User: The target is cyclic pyranopterin monophosphate synthase from Prochlorococcus.

Target sequence: MEMDKSLTHINERGEMNIVDISDKVETKREALAEGYINLNKEILEKIKNEKIKKGDIFAAARFSAINGAKKTSELIPLCHNLSLNKITIDFEICESMKAIKIIAFCKSHSKTGVEMEALTSVSIGLLTLYDMLKALDPFMTIDNIRLLEKKGGKNGILKRS

Starting minibinder, 92 residues: GGEEEADDRESAADLRLLLDVLEVMDAPFDAAKYDRAAAGLRVAIARTRERIRRRSGPLEPFVRFLQWVLRLLRSNRRRKARRVARGESDSD

Modelled complex:
């Protein structure tokens, strides 16, 4: 029976539920996500002048992003628990945009996609950067948290245009 | 020169330590690995605090972060130790 494609986490009584995946086959799943935290001029200059040790803030954010990805089902209640085979976190300082970009790549052999793990990873990493830097700007903006690509499942490869 | 290389080695050591902590928490329970990771975190905390005392600078968030990682490791250790005790009776 094919469901209406509108809402998969809502049963026919309008109640939230976890989608049944007991019959799905485990396959290789990959996802790539990104997000940005906007920096004021003071923070950017302090990073460039090494008055802020970027290694420290990136190490904290990387740890938190990896930990966040692994705890996605604890944070997003309708997501199934899965084991990540690989997670990679990369950072770029985008001076022209006055931002730090975080990129998360997640890989699993699982019954469900890993796009939520990649998105959660990016989100937690960005919140960690916020926490590390908030004394210098309590009003930084986090934006453009988005999925770039996913692989596996019925739809094969999906890429953001 | 030599001070920049020492900072780079320290930063690399901190990153390696943090990655080891993540690996320990993912692996089957091994008390010795937990103890080594905790000892490493305590050393990193002490080292970072000494840097703050000798030079004024905003390293307090990183110290708070390391302390949080240590608490997370301890909590994870207790959970895994309890699961091992319930599922398998290990005599040490």
């Amino acid at each position: 029976m094919e469901m209406d494609k509108s809402l998969t986490h809502i049963n026919e009584r309008g109640e939230m539920n976890i989608v049944d995946i007991s019959d799905k086959v485990e396959t290789k799943r990959e996802a790539l996500a990104e997000g940005y935290i906007n920096l004021n001029k003071e923070i950017l200059e302090k990073i460039k002048n090494e008055k802020i040790k970027k290694g420290d803030i990136f190490a904290a954010a990387r740890f938190s992003a990896i930990n966040g990805a692994k705890k996605t089902s604890e944070l997003i209640p309708l997501c199934h628990n899965l084991s990540l085979n690989k997670i990679t976190i990369d950072f770029e300082i985008c001076e022209s945009m006055k931002a730090i970009k975080i990129i998360a790549f997640c890989k699993s052999h699982s019954k469900t996609g890993v796009e939520m793990e990649a998105l959660t990873s990016v989100s937690i990493g960005l919140l960690t950067l916020y926490d590390m830097l908030k004394a210098l700007d309590p009003f930084m903006t986090i934006d453009n948290i988005r999925l770039l690509e996913k692989k596996g499942g019925k739809n094969g490869i999906l890429k953001r245009s | 020169g030599g001070e920049e290389e020492a900072d780079d080695r320290e930063s690399a050591a901190d990153l390696r330590l943090l990655l080891d902590v993540l690996e320990v928490m993912d692996a089957p329970f091994d008390a010795a690995k937990y103890d080594r990771a905790a000892a490493g975190l305590r050393v990193a905390i002490a080292r970072t605090r000494e840097r703050i005392r000798r030079r004024s600078g905003p390293l307090e968030p990183f110290v708070r972060f390391l302390q949080w990682v240590l608490r997370l490791l301890r909590s994870n250790r207790r959970r895994k130790a309890r699961r091992v005790a319930r599922g398998e009776s290990d005599s040490d």

What is the site like?

Model: It is mostly helical. The target's Ala59, Ala60, Phe63, Ile66 and Met132 form a nonpolar surface, accompanied by charged Asp56 and Lys70 and a loop from Glu50 to Lys53. The structures are modeled, so every binding effect drawn from them is a prediction, not a measurement.

User: Binder Asp14 sits near target Asp56, and binder Pro58 grazes target Lys51. Claim: changing aspartate 14 to asparagine and proline 58 to phenylalanine improves binding. Agree or disagree?

Model: Agree, it is predicted to bind better, and becomes the parent for further substitutions. Asn14 hydrogen bonds to target Asp56, and Phe58 rests against target Ile52. Relieved repulsion and added nonpolar contact may both help.

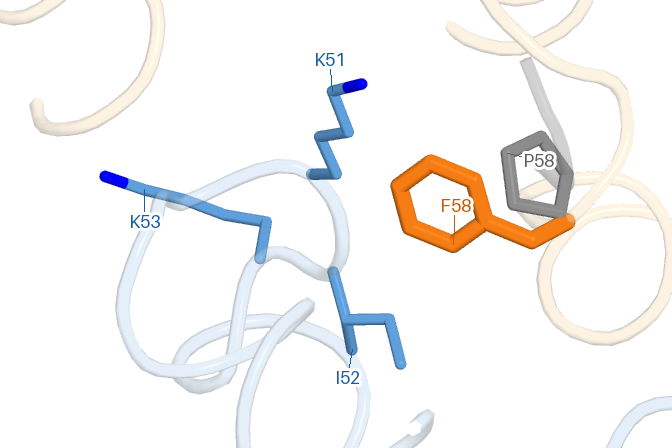
Proline 58 to phenylalanine beside target Lys51, Ile52 and Lys53, with the old side chain gray, the new orange and target residues blue. In every panel, a dashed line is a polar contact in that particular model; the discussion ignores those that don't recur across predictions.

User: Binder Asp26 forms a salt bridge with target Lys70, while binder Arg55 brushes target Glu50. Predict how aspartate 26 to valine with arginine 55 to lysine affects complex formation.

Model: It is predicted to be strongly disfavored, and no reliable pose emerges. Valine cannot keep the salt bridge, a plausible but unisolated cause.

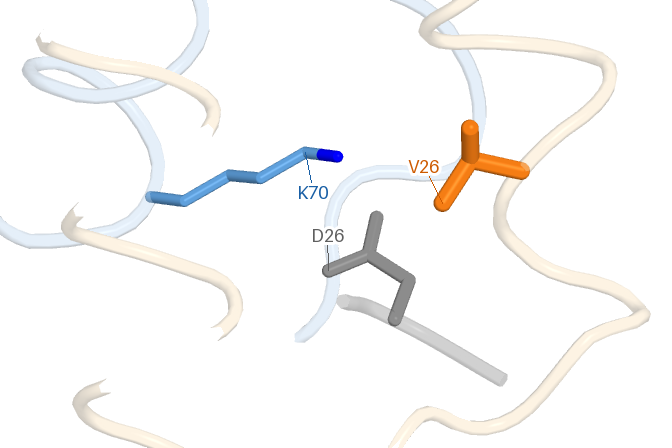
Aspartate 26 to valine near target Lys70, with the mutant laid onto the parent's pose.

User: The binder's Glu4 lies near target Glu50, its Asn14 bonds to target Asp56, and its Phe65 covers target Ala60 and Phe63. Tell me whether glutamate 4 to asparagine, asparagine 14 to tyrosine and phenylalanine 65 to methionine leave binding better or worse.

Model: Far worse, by prediction. The mutant cannot be placed with confidence, so lost hydrogen bonding and aromatic packing are only possible explanations.

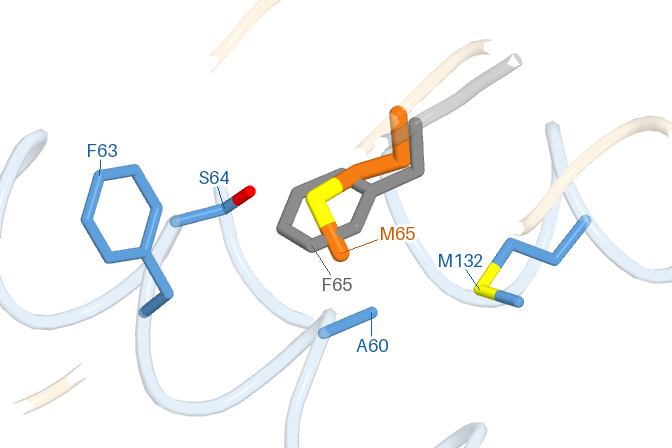
Phenylalanine 65 to methionine beside target Ala60, Phe63 and Met132.

User: Binder Ser56, in a loop, scarcely reaches target Lys51. What consequence does serine 56 to glycine have?

Model: Predicted binding becomes much stronger, making this the parent. Gly56 has no lasting target contact, so contacts do not explain it. Glycine may permit a more suitable loop shape.

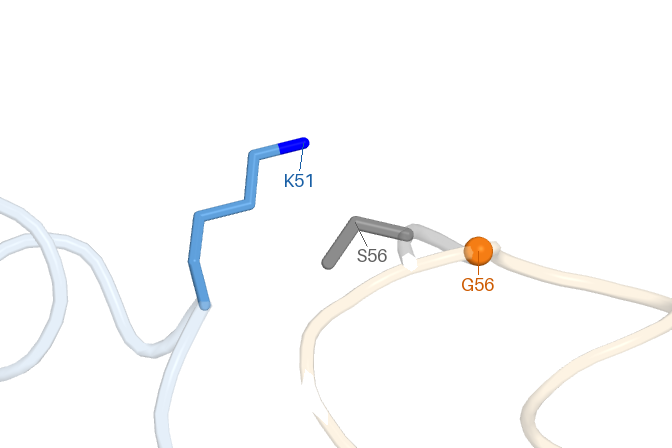
Serine 56 to glycine near target Lys51.

User: Binder Val21 and Leu22 meet target Phe63, the latter also Ile66, while binder Phe58 nestles among target Ile52, Met132, Leu133 and Leu136. Which way does affinity move with valine 21 to methionine, leucine 22 to valine and phenylalanine 58 to tyrosine?

Model: Downward, in the prediction. Tyr58 hydrogen bonds to the target backbone at Lys51 and Met132, and Val22 keeps both partners, but Met21 only skims target Phe63. Looser packing may outweigh the new bonds.

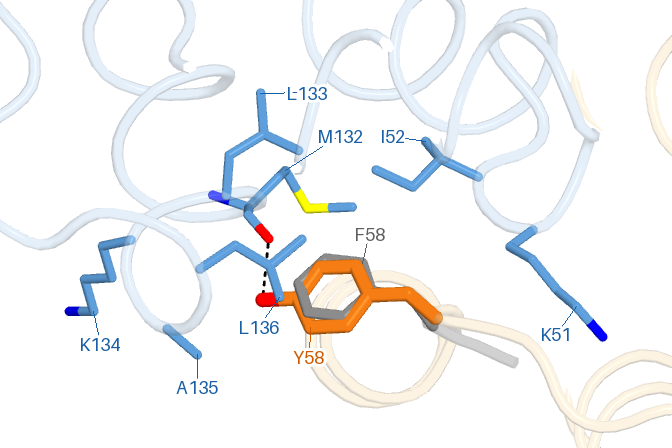
Phenylalanine 58 to tyrosine among target Lys51, Ile52, Met132 and Leu136.

User: The binder's Glu4 brushes target Glu50, its Arg55 has no steady partner, and its Pro61 touches target Met132. Claim: glutamate 4 to arginine, arginine 55 to aspartate and proline 61 to methionine together beat the parent. Agree or disagree?

Model: Disagree; modeled binding is worse. Arg4 forms a salt bridge with target Glu50, Asp55 grazes target Lys51, and Met61 meets target Asp131 and Met132. These contacts do not explain the decline.

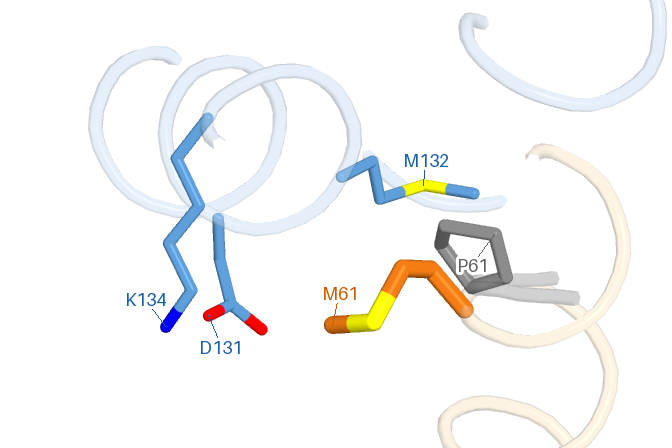
Proline 61 to methionine beside target Asp131 and Met132.

User: Binder Phe62 lies against target Asp56 and Ala60. Predict the effect of phenylalanine 62 to lysine on complex formation.

Model: It is expected to be strongly disfavored. Lys62 gains a salt bridge to target Asp56 but leaves target Ala60, and binder Asn14 loses its hydrogen bond. Charge pairing apparently cannot replace the ring's packing.

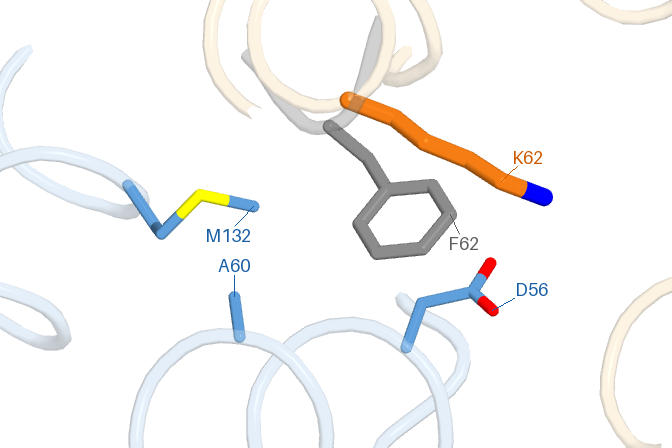
Phenylalanine 62 to lysine beside target Asp56, Ala60 and Met132.

User: Binder Arg55 lacks a stable contact, and binder Gly57 skims target Lys51. Tell me whether arginine 55 to valine with glycine 57 to leucine binds better or worse.

Model: Better, as modeled, and both carry forward. Val55 only brushes target Lys51, while Leu57 lies along target Lys51 and Lys53. Lysine's hydrocarbon stem may suit leucine, though neither substitution is tested alone.

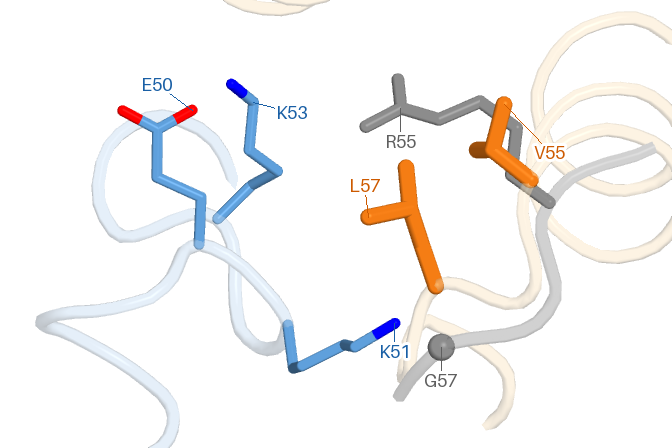
Glycine 57 to leucine and arginine 55 to valine near target Glu50, Lys51 and Lys53.

User: Binder Leu59 touches target Asp56, and binder Phe65 covers target Ala60 and Phe63. What do leucine 59 to arginine and phenylalanine 65 to leucine do to binding?

Model: Computed binding becomes much weaker. Arg59 pairs with target Asp56, but binder Arg51 loses that same salt bridge, and Leu65 misses target Phe63. The mutant seems to swap one bridge for another while sacrificing packing.

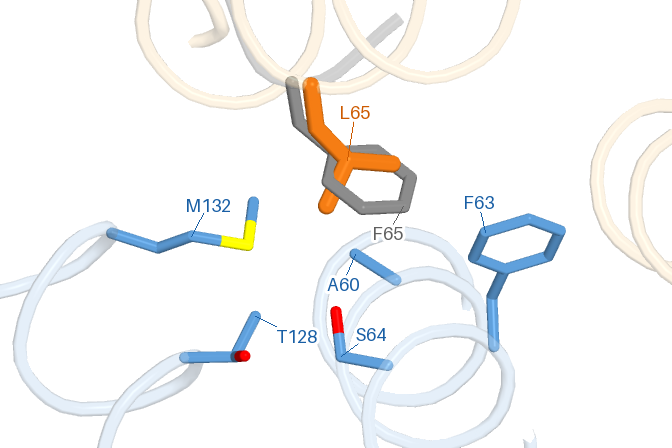
Phenylalanine 65 to leucine beside target Ala60, Phe63 and Met132.

User: The binder's Glu5 has no steady contact, its Val21 meets target Phe63, and its Val55 grazes target Lys51. Where does affinity move with glutamate 5 to alanine, valine 21 to isoleucine and valine 55 to arginine?

Model: Upward, by prediction, giving a new parent with Arg55 restored. All three positions keep their previous contact pattern, leaving the cause unclear. Isoleucine may fill the space beside target Phe63 better.

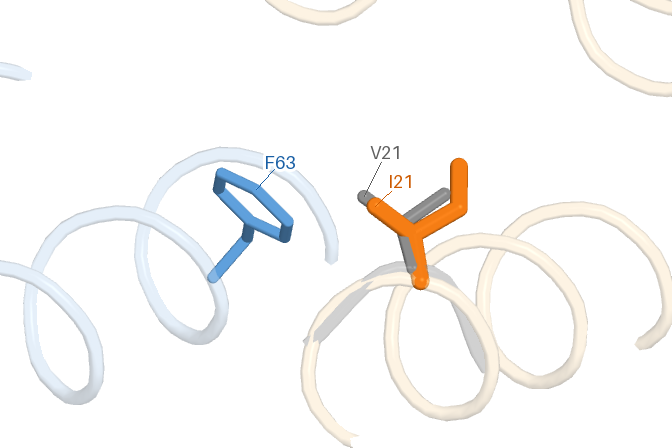
Valine 21 to isoleucine beside target Phe63.

User: Binder Leu15 touches target Ala59; binder Phe65 and Val69 meet target Phe63, the former also Ala60 and Met132. Claim: leucine 15 to arginine, phenylalanine 65 to tryptophan and valine 69 to tyrosine make a better binder. Agree or disagree?

Model: Disagree; predicted binding is far worse. Arg15 approaches the target's like-charged Arg62. Trp65 and Tyr69 keep their partners, but binder Trp68 and Leu72 lose target Phe63, suggesting crowding as well as repulsion.

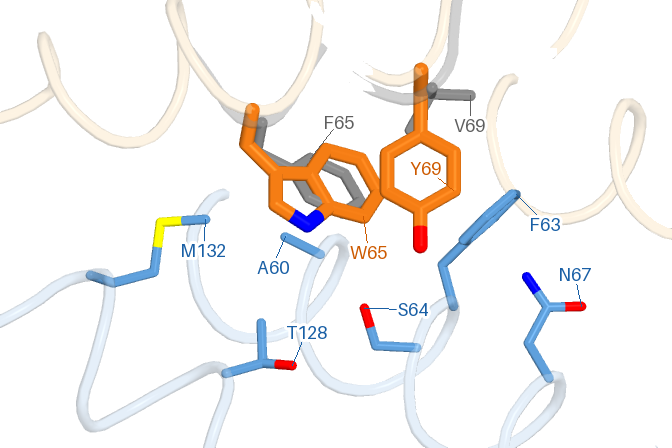
Phenylalanine 65 to tryptophan and valine 69 to tyrosine near target Ala60, Phe63 and Met132.

User: Binder Ser11 touches target Gly55 and hydrogen bonds to Asp56, while binder Pro61 meets target Met132. Predict how serine 11 to histidine with proline 61 to tryptophan affects complex formation.

Model: It is computed to be heavily disfavored. His11 keeps target Gly55 but loses the hydrogen bond. Trp61 spreads across target Ala60, Thr128, Asp131 and Met132, bonding to Asp131. The added bulk may unsettle neighboring contacts.

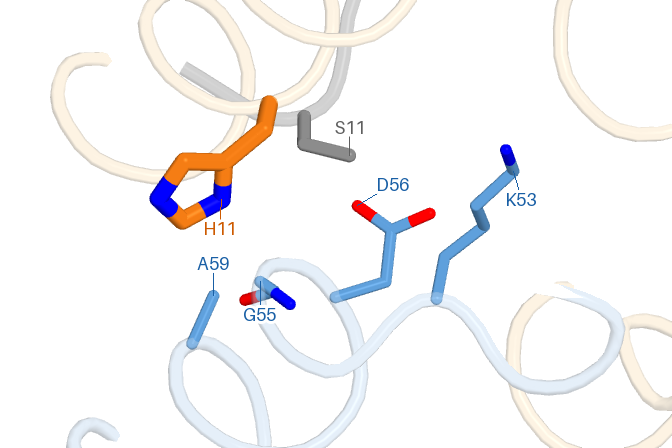
Serine 11 to histidine beside target Gly55 and Asp56.

User: Binder Arg55 grazes target Lys51, and binder Leu57 lies along target Lys51 and Lys53. Tell me whether arginine 55 to tyrosine and leucine 57 to serine leave binding better or worse.

Model: Worse, in the model. Both new residues only brush target Lys51. Serine is probably too small and polar to replace leucine's packing, though tyrosine may contribute.

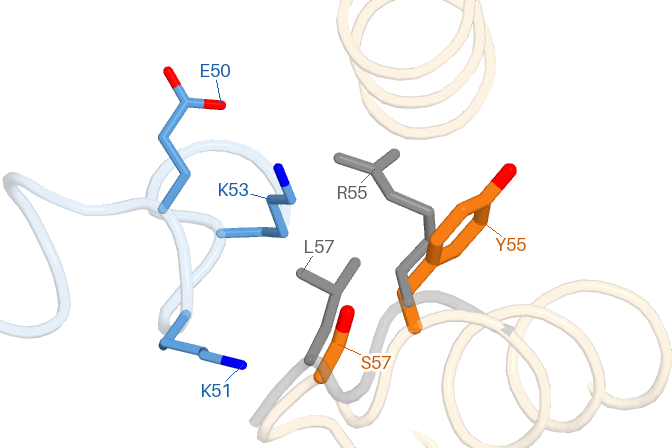
Leucine 57 to serine and arginine 55 to tyrosine near target Glu50, Lys51 and Lys53.

User: Binder Pro61 and Phe65 share target Met132, the latter also covering Ala60 and Phe63. What consequence do proline 61 to phenylalanine and phenylalanine 65 to threonine have?

Model: Binding is expected to become much weaker. Phe61 reaches target Ile57 and Met132, but Thr65 retains only target Ala60. The new ring apparently cannot compensate for the one removed.

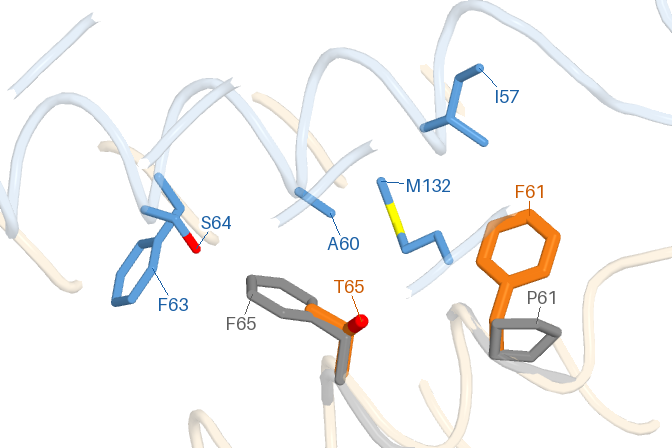
Phenylalanine 65 to threonine and proline 61 to phenylalanine near target Ile57, Ala60, Phe63 and Met132.

User: Binder Leu18 rests on target Ala59 and Phe63, and binder Pro61 on target Met132. Which direction does affinity take with leucine 18 to phenylalanine and proline 61 to tryptophan?

Model: Sharply downward, as predicted. Phe18 keeps both partners and Trp61 adds target Ala60, but binder Asp8 and Leu57 lose target Lys53. The larger rings may shift how the binder sits.

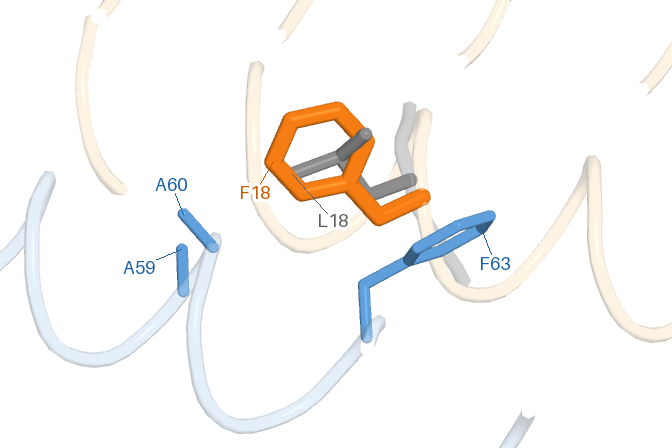
Leucine 18 to phenylalanine beside target Ala59, Ala60 and Phe63.

User: Which design ranks best overall?

Model: The current parent: GGEEAADDRESAANLRLLLDILEVMDAPFDAAKYDRAAAGLRVAIARTRERIRRRGLFLEPFVRFLQWVLRLLRSNRRRKARRVARGESDSD

It carries glutamate 5 to alanine, aspartate 14 to asparagine, valine 21 to isoleucine, serine 56 to glycine, glycine 57 to leucine and proline 58 to phenylalanine. It is predicted to bind far better than the start, with a confidently modeled interface.

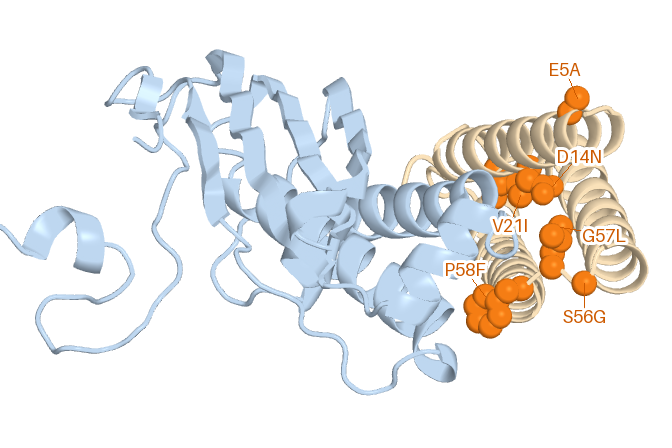
The final complex, with the target pale blue, the binder pale orange and side chains differing from the start as orange spheres.

User: What does this target want from a binder?

Model: The predictions favor snug nonpolar packing around target Phe63 from binder Leu18, Ile21, Leu22, Phe65, Trp68, Val69 and Leu72, with compact Pro61 and aromatic Phe62 nearby. They favor polar partners for target charges: binder Ser11, Asn14 and Arg51 for Asp56, and binder Asp26 for Lys70. In the binder's loop, they favor flexible Gly56 followed by nonpolar Leu57 and Phe58.

They disfavor lysine at binder position 62. Every mutant replacing Phe65 or enlarging Pro61 also fares worse, though always alongside other substitutions. Like charges beside target Asp56 or Arg62 look best avoided, as do salt bridges gained at the expense of packing.